The target was an HTH luxR-type domain-containing protein from Cyanobacteriota.

Target sequence, possibly a single domain: MSTVGTPYLLVILEDRYQSTQNLAIAEVDKYRLTRREAEVWLLRRANYSRKDIAAELCISLDTVKKHLKNIHAKQEMTLYME

Starting antibody Fv, numbered sequentially along each chain: VH: EVQLVESGGGLVKPGGSLKLSCTASGFTFRKSNMSWVRQTPEKRLEWVAFIMSVGNTTYYPDTVKGRFTISRDNAENTLYLQMSSLKSEDTAIYYCARYDQDDNLYWGLGTTLTVSS VL: DIQMTQSPSSLSASLGGRVTITCKASQDIDSYLAWYQHKPGKGPRLLIHYASSLQPGIPSRFSGSGSGRDYSFSISNLEPEDVATYYCLQYRFLDSFGAGTKLELK

This is the structural model for those sequences.
Amino acid sequence: MSTVGTPYLLVILEDRYQSTQNLAIAEVDKYRLTRREAEVWLLRRANYSRKDIAAELCISLDTVKKHLKNIHAKQEMTLYME
Amino acid sequence: EVQLVESGGGLVKPGGSLKLSCTASGFTFRKSNMSWVRQTPEKRLEWVAFIMSVGNTTYYPDTVKGRFTISRDNAENTLYLQMSSLKSEDTAIYYCARYDQDDNLYWGLGTTLTVSS
Amino acid sequence: DIQMTQSPSSLSASLGGRVTITCKASQDIDSYLAWYQHKPGKGPRLLIHYASSLQPGIPSRFSGSGSGRDYSFSISNLEPEDVATYYCLQYRFLDSFGAGTKLELK
């Protein structure tokens, strides 16, 4: 990442976070996610890869996969109960 | 060693405004979730603002929503709490708090806000 | 919004004794519960996280247990240094605290 490109990339990423926040916040509440699950989900909804989520949150790739599995299970539970 | 130093407390009249600061060291500030927590004169602890490192997403309880704003300056390793429309029930010791990777909460020493006539 | 009901509000106990404090959550918090010790003039000190995990450096006479909505915290072999106010904190997503329990010695 060059010094010329760094501010541009950060602005683009911040825009994507803001544009998805209302939808992602509603999903966090709807699925009753934990704080860690919410962080993973917000990044996932901003199209971060599993590897990039792990790097950003300073957790292992296996931990990210576990959180995504738990999120998907909670989505499925919510669907069955509607 | 993690250090959190709050400042900016004082005496304010009802309806007034005040901005608290918290300087941080000993951890990667920009990647840490942060909160403000207050202790009332009745010794109750109340969460009053939370900011996630992801997207700088902010959350507030209904008691302060619309009156308090949490913000951060990652270049200066500083957390802020802007308070407006202050009420007597906002009188408290305000703590800056940091979450580690296991969501354990670490606290500063606090700064005192008194709201009275 | 998760409400925490902490009991009792105060305790008086003898040196060497044992005390137990409880917290009940308004909904399932999946063991995302911590116990803090707070003394005047200092920031709160984390004793136990994730319901039962003792922090490094905290004596084993402190313990925690529980799951779901119901949690307990105990101190055995009470010492003078244990005089403090104790709080539970749920942190499943947004934080909320119990009202606190003031511990005094007889």

All structures and binding outcomes here were predicted by computation, and none was measured.

The first candidate carried heavy-chain G55->P, at a CDR-H2 glycine that only grazed target Y17 and Q21. The substitution was expected to hurt badly, and the starting design remained the incumbent. No reliable binding pose emerged. Proline restricts the backbone far more than glycine does, so it may have distorted the loop.

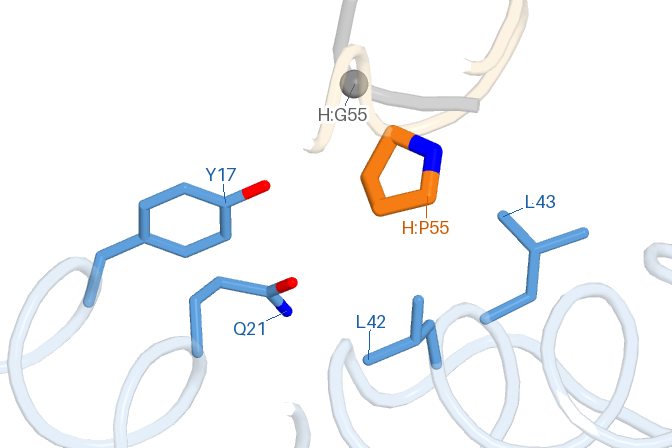
Heavy-chain G55->P near target Y17, Q21, L42 and L43, with the old residue gray, the new one orange and the target's residues blue. Each close-up shows one of several predicted models, with close polar atoms joined by dashes; a bond that most other predictions lack is treated as absent in the text.

Heavy-chain D103->E lengthened a CDR-H3 aspartate that formed a salt bridge with target R35. This was expected to help, and the candidate became the incumbent. Glutamate kept the bridge, while light-chain R92 came to rest against target R32 and approached the similarly charged target K74. The extra methylene may have let the carboxylate meet R35 at a more comfortable distance or angle.

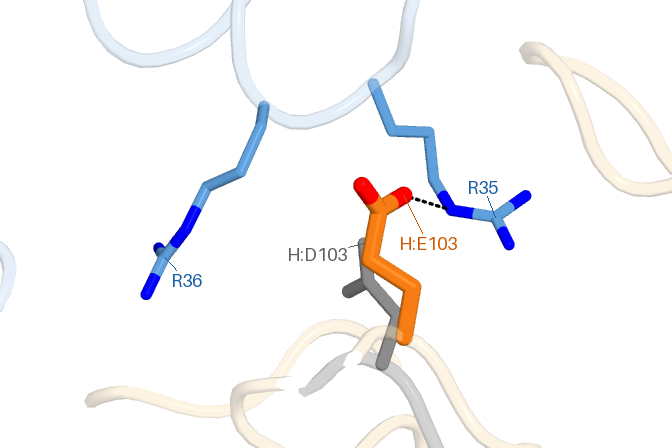
Heavy-chain D103->E with target R35 and R36.

At the same position, heavy-chain E103->W exchanged the acid paired with target R35 for a large aromatic. The prediction was that it would hurt severely, so E103 stayed. The antibody could not be placed with confidence, plausibly because tryptophan removed the complementary charge and demanded much more room.

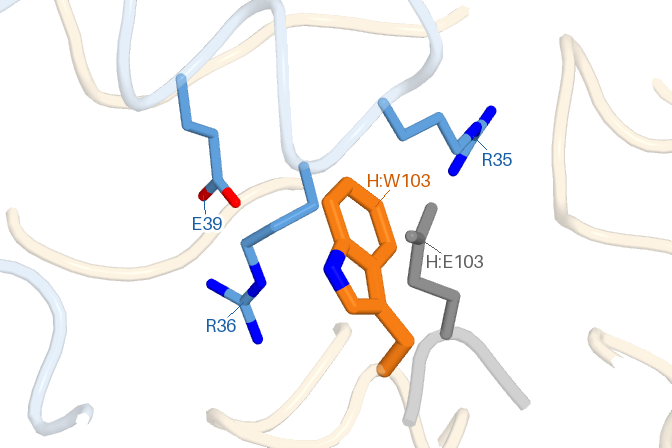
Heavy-chain E103->W beside target R35, R36 and E39.

Heavy-chain F50->W enlarged a CDR-H2 ring that lay against target R35. It was expected to hurt greatly and was dropped. With no dependable pose, the new contacts were unknown. Aromatic rings often sit well against arginine, but the space here may have been too tight for an indole.

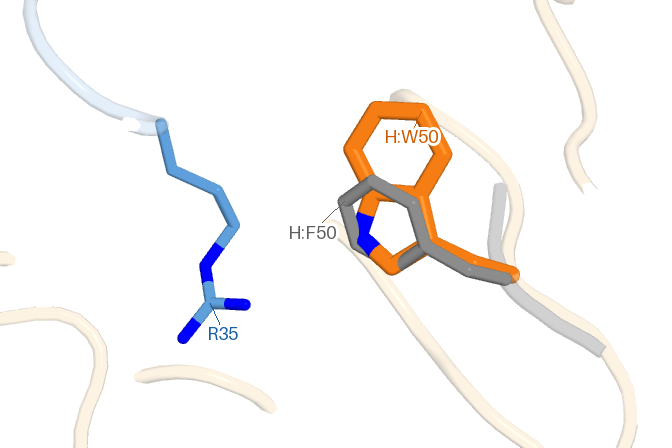
Heavy-chain F50->W laid onto the incumbent's pose, next to target R35.

The next candidate, heavy-chain Y59->N, altered a CDR-H2 tyrosine that brushed target I25. A large loss in predicted binding followed, and the tyrosine was retained. The model gave no trustworthy arrangement of the complex. So faint a contact did not explain the result, though the ring might have supported the antibody's own structure.

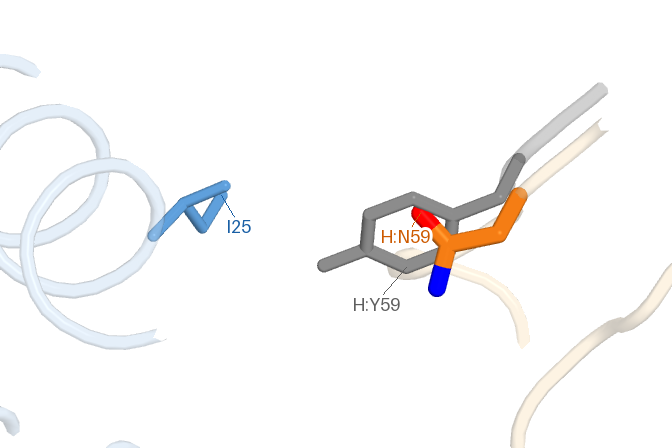
Heavy-chain Y59->N superimposed on the incumbent's pose, near target I25.

Heavy-chain G55->F put an aromatic ring where the incumbent's glycine made no consistent contact with the target. The substitution was expected to help and was carried forward with E103. The phenylalanine settled against target L42, L43, A46 and Y48, and heavy-chain Y59 gained firmer contact with target I25. The likely benefit was that the ring covered a hydrophobic patch beyond glycine's reach.

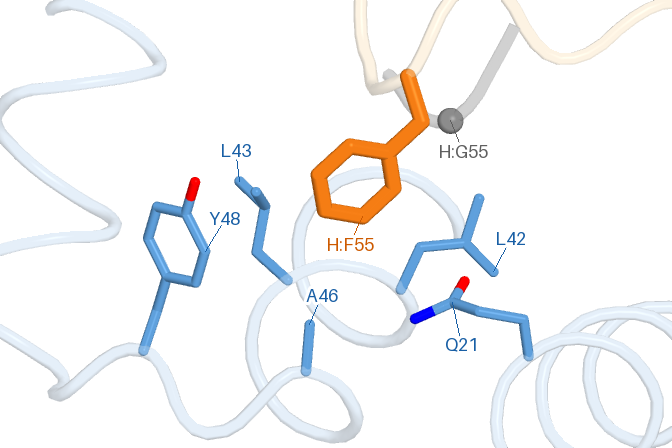
Heavy-chain G55->F with target Q21, L42, L43, A46 and Y48.

In CDR-L3, light-chain R92->P replaced an arginine that leaned on target R32 and T34, despite sharing R32's charge, and made a backbone-to-backbone hydrogen bond with target R35. This candidate was expected to hurt binding sharply and was set aside. Proline only skimmed T34 and R35. Backbone hydrogen bonds from light-chain F93 to target R35 and from heavy-chain Q101 to target R36 also disappeared, as did the contact of heavy-chain E103 with R36. Rigid and lacking an amide hydrogen, proline probably disrupted the backbone pairing, outweighing any relief of charge repulsion.

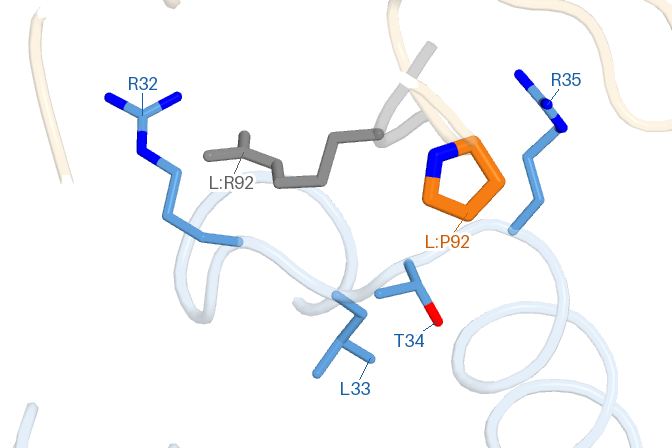
Light-chain R92->P alongside target R32, L33, T34 and R35.

Light-chain Y32->A removed a CDR-L1 ring that rested on target T34. It was expected to make little difference, and the incumbent stood. Alanine had no lasting contact with the target. Elsewhere, heavy-chain F55 picked up target Q21 while heavy-chain E103 lost touch with target R36. The tyrosine's contact apparently contributed little, or these shifts offset its loss.

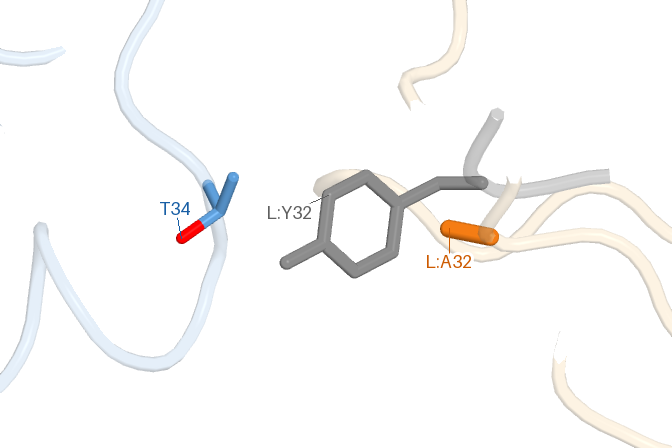
Light-chain Y32->A near target T34.

Heavy-chain V54->L added a carbon to a CDR-H2 valine nestled against target E39, L42 and L43. Leucine was expected to hurt, so valine stayed. The new side chain kept E39 and L43 but lost L42. Although heavy-chain F55 gained target Q21, heavy-chain M52 and E103 parted from target A38 and R36, respectively. Since both residues are hydrophobic, shape probably decided the matter, with the compact, beta-branched valine fitting the helix surface better.

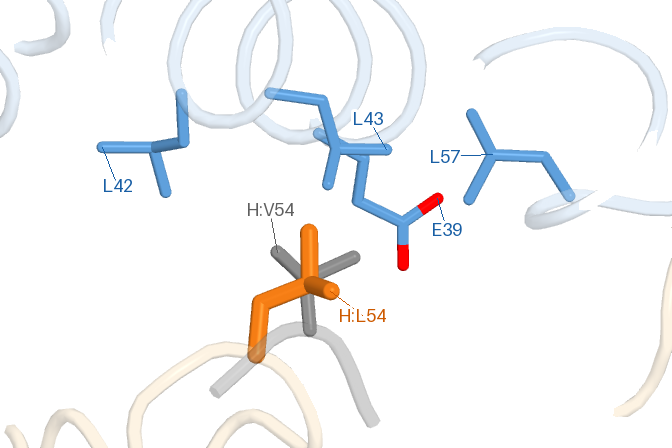
Heavy-chain V54->L with target E39, L42, L43 and L57.

Heavy-chain Y99->L put an aliphatic side chain in place of a CDR-H3 tyrosine lying against target R35. The change was expected to hurt considerably and was not kept. Leucine still touched R35, so the contacts alone gave no explanation. One possibility was a cation-pi attraction between ring and arginine, which leucine cannot supply.

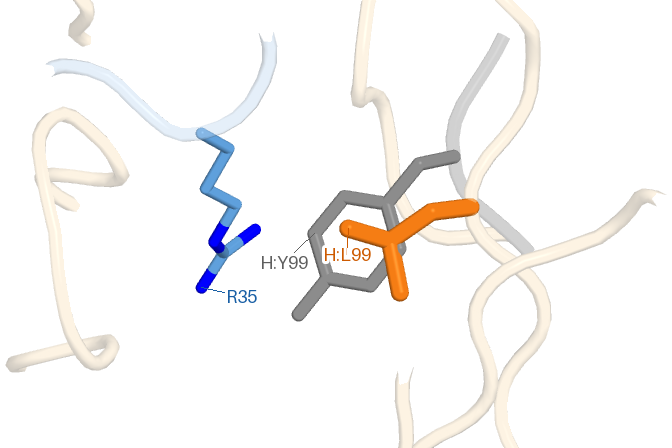
Heavy-chain Y99->L beside target R35.

With heavy-chain F55->V, a short branched residue replaced the ring covering target L42, L43, A46 and Y48. Predicted binding fell far below the incumbent's, and F55 remained. Valine made only glancing contact with target Y17, Q21 and L42, and heavy-chain E103 slipped away from target R36. Valine was hydrophobic enough, but presumably too short to span the patch.

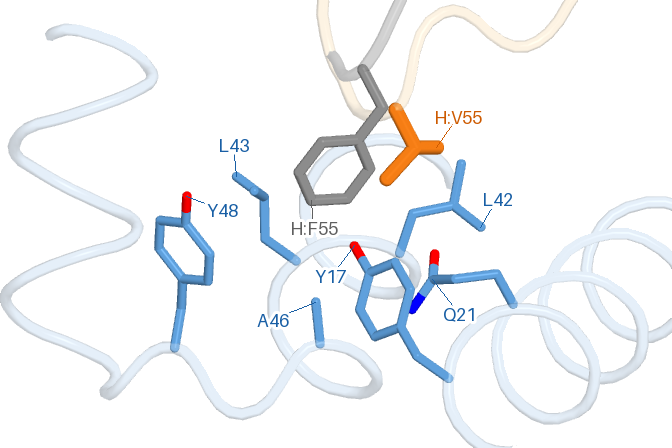
Heavy-chain F55->V with target Y17, Q21, L42, L43, A46 and Y48.

Heavy-chain M52->Y changed a CDR-H2 methionine that fitted against target A38, E39 and L42. It was expected to hurt, leaving the incumbent in place. Tyrosine hydrogen-bonded to the backbone of target R35 and touched R35, E39 and L42, but heavy-chain V54 lost target E39 and light-chain F93 lost target A38. The stiff ring seemed to disturb its neighbours' packing, at a cost the new hydrogen bond did not repay.

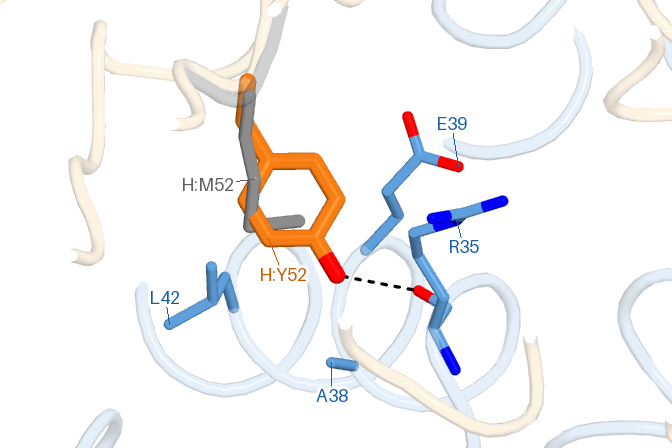
Heavy-chain M52->Y among target R35, A38, E39 and L42.

In CDR-H1, heavy-chain N33->D converted an amide that hydrogen-bonded to target E39 into an acid of similar size. This was expected to hurt a great deal, and asparagine was kept. Aspartate placed a negative charge next to E39, and light-chain F93 lost its backbone hydrogen bond to target R35. Trading a hydrogen-bond donor for a repelling carboxylate was the likely cause.

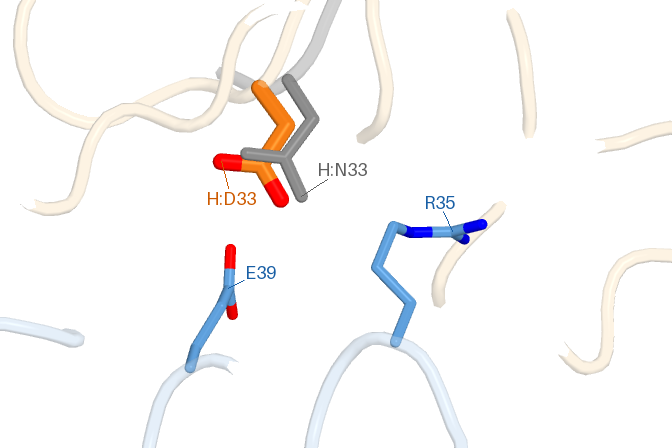
Heavy-chain N33->D near target R35 and E39.

Heavy-chain F55->L substituted leucine for the phenylalanine seated on target L42, L43, A46 and Y48. The prediction was that it would hurt, and it was discarded. Leucine lightly touched those residues, along with target Y17 and Q21, but sat firmly on none. Its greater reach may explain why it cost less than valine, while it still lacked the broad face of a ring.

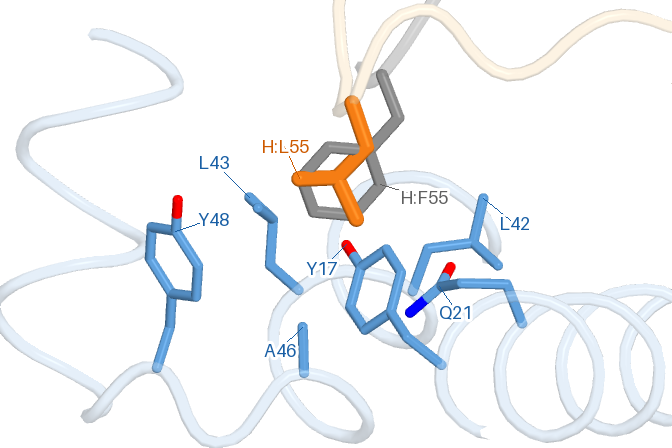
Heavy-chain F55->L with target Y17, Q21, L42, L43, A46 and Y48.

Heavy-chain F50->R introduced a positive charge where the phenyl ring adjoined target R35. Arginine was expected to hurt heavily, and the incumbent was unchanged. No convincing pose was found, though repulsion from R35 was a reasonable suspicion. Together with the tryptophan result, this suggested a position sensitive to both size and chemistry.

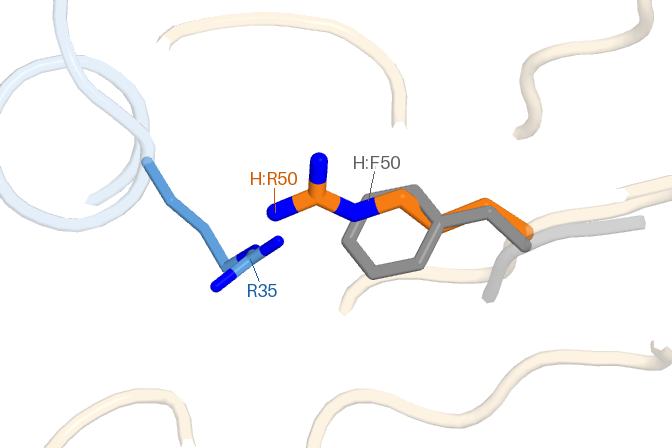
Heavy-chain F50->R next to target R35.

Light-chain R92->Y exchanged the arginine that touched target R32 and T34, and paired its backbone with target R35, for a neutral aromatic. It was expected to help, making this candidate the new incumbent. Tyrosine preserved the backbone pairing, lay along target R32, L33 and T34, and hydrogen-bonded to target K74 and the backbone of R32. Heavy-chain Y59 lost its hold on target I25. The gain probably came from removing a positive charge in basic surroundings and adding contacts while, unlike proline, leaving the backbone bond intact.

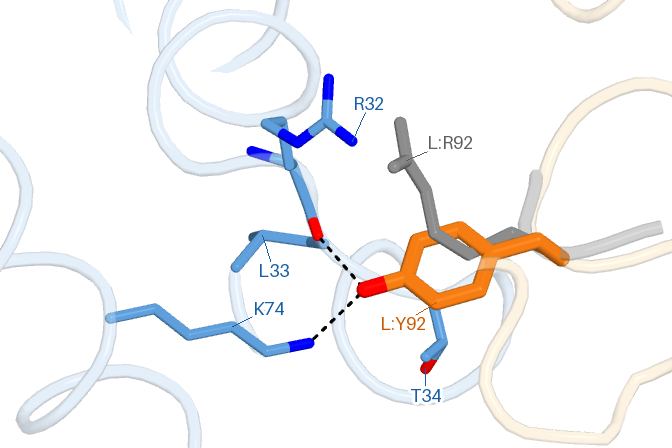
Light-chain R92->Y with target R32, L33, T34 and K74.

Heavy-chain F55->Y added a hydroxyl to the ring that, in this incumbent, contacted target Q21, L42, L43, A46 and Y48. It was expected neither to help nor to hurt appreciably, so phenylalanine stayed. Tyrosine held on to only Q21 and L42, and heavy-chain K31 lost both its hydrogen bond to the backbone of target A55 and its contact with target C58. These sparser contacts did not explain the even outcome, which suggested that either ring could serve.

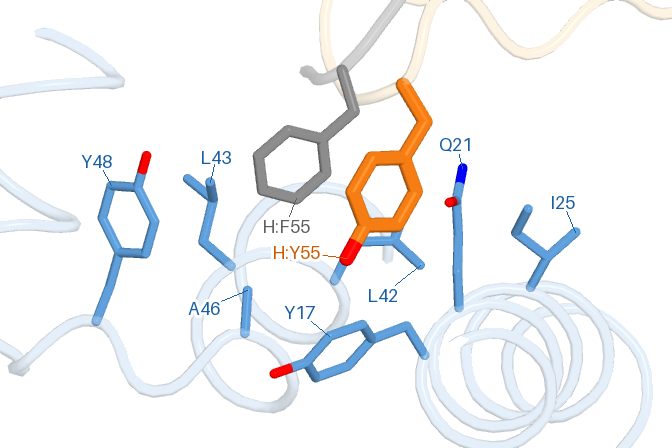
Heavy-chain F55->Y with target Y17, Q21, I25, L42, L43, A46 and Y48.

The best design overall combined heavy-chain G55->F/D103->E with light-chain R92->Y. It was predicted to bind far better than the starting antibody, with a confidently modelled interface.

Final design: VH: EVQLVESGGGLVKPGGSLKLSCTASGFTFRKSNMSWVRQTPEKRLEWVAFIMSVFNTTYYPDTVKGRFTISRDNAENTLYLQMSSLKSEDTAIYYCARYDQDENLYWGLGTTLTVSS VL: DIQMTQSPSSLSASLGGRVTITCKASQDIDSYLAWYQHKPGKGPRLLIHYASSLQPGIPSRFSGSGSGRDYSFSISNLEPEDVATYYCLQYYFLDSFGAGTKLELK

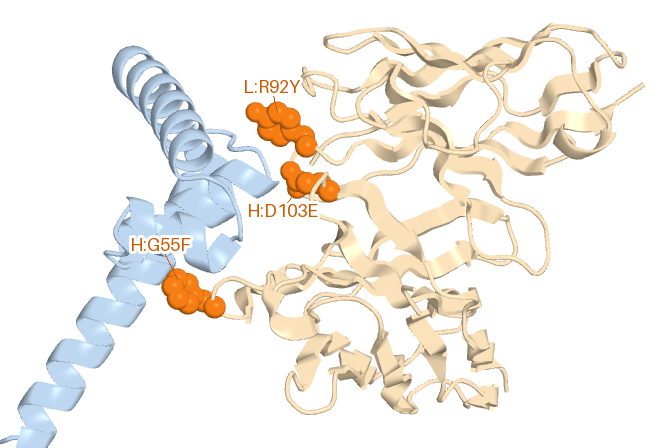
The whole final complex, with the target pale blue, the antibody pale orange and the side chains that differ from the start shown as orange spheres.

The predictions favored a binder that surrounded target R35 with acids and aromatic rings. Heavy-chain E103 and light-chain D95 supplied salt bridges, while heavy-chain F50 and Y99 and light-chain F93 supplied packing. Glutamate was preferred to aspartate at heavy-chain 103, whereas tryptophan there, tryptophan or arginine at heavy-chain 50, and leucine at heavy-chain 99 were strongly disfavored. Light-chain F93 and D95 were never varied, so their importance rested on modelled contacts alone.

Along the target surface from A38 to Y48, the predictions favored a close fit from the heavy chain: a neutral hydrogen-bond donor at 33 facing target E39, flexible methionine at 52, compact valine at 54, and phenylalanine or tyrosine at 55. They argued against an acid at 33, the bulkier residues tried at 52 and 54, and proline, valine or leucine at 55. Heavy-chain Y59 also appeared worth keeping despite its marginal contact.

Near target R32 and K74, they favored a neutral, hydrogen-bonding aromatic at light-chain 92 over a positive charge, and above all over a proline that lost the backbone pairing with target R35. Light-chain Y32, by contrast, could be trimmed to alanine with little change in predicted binding.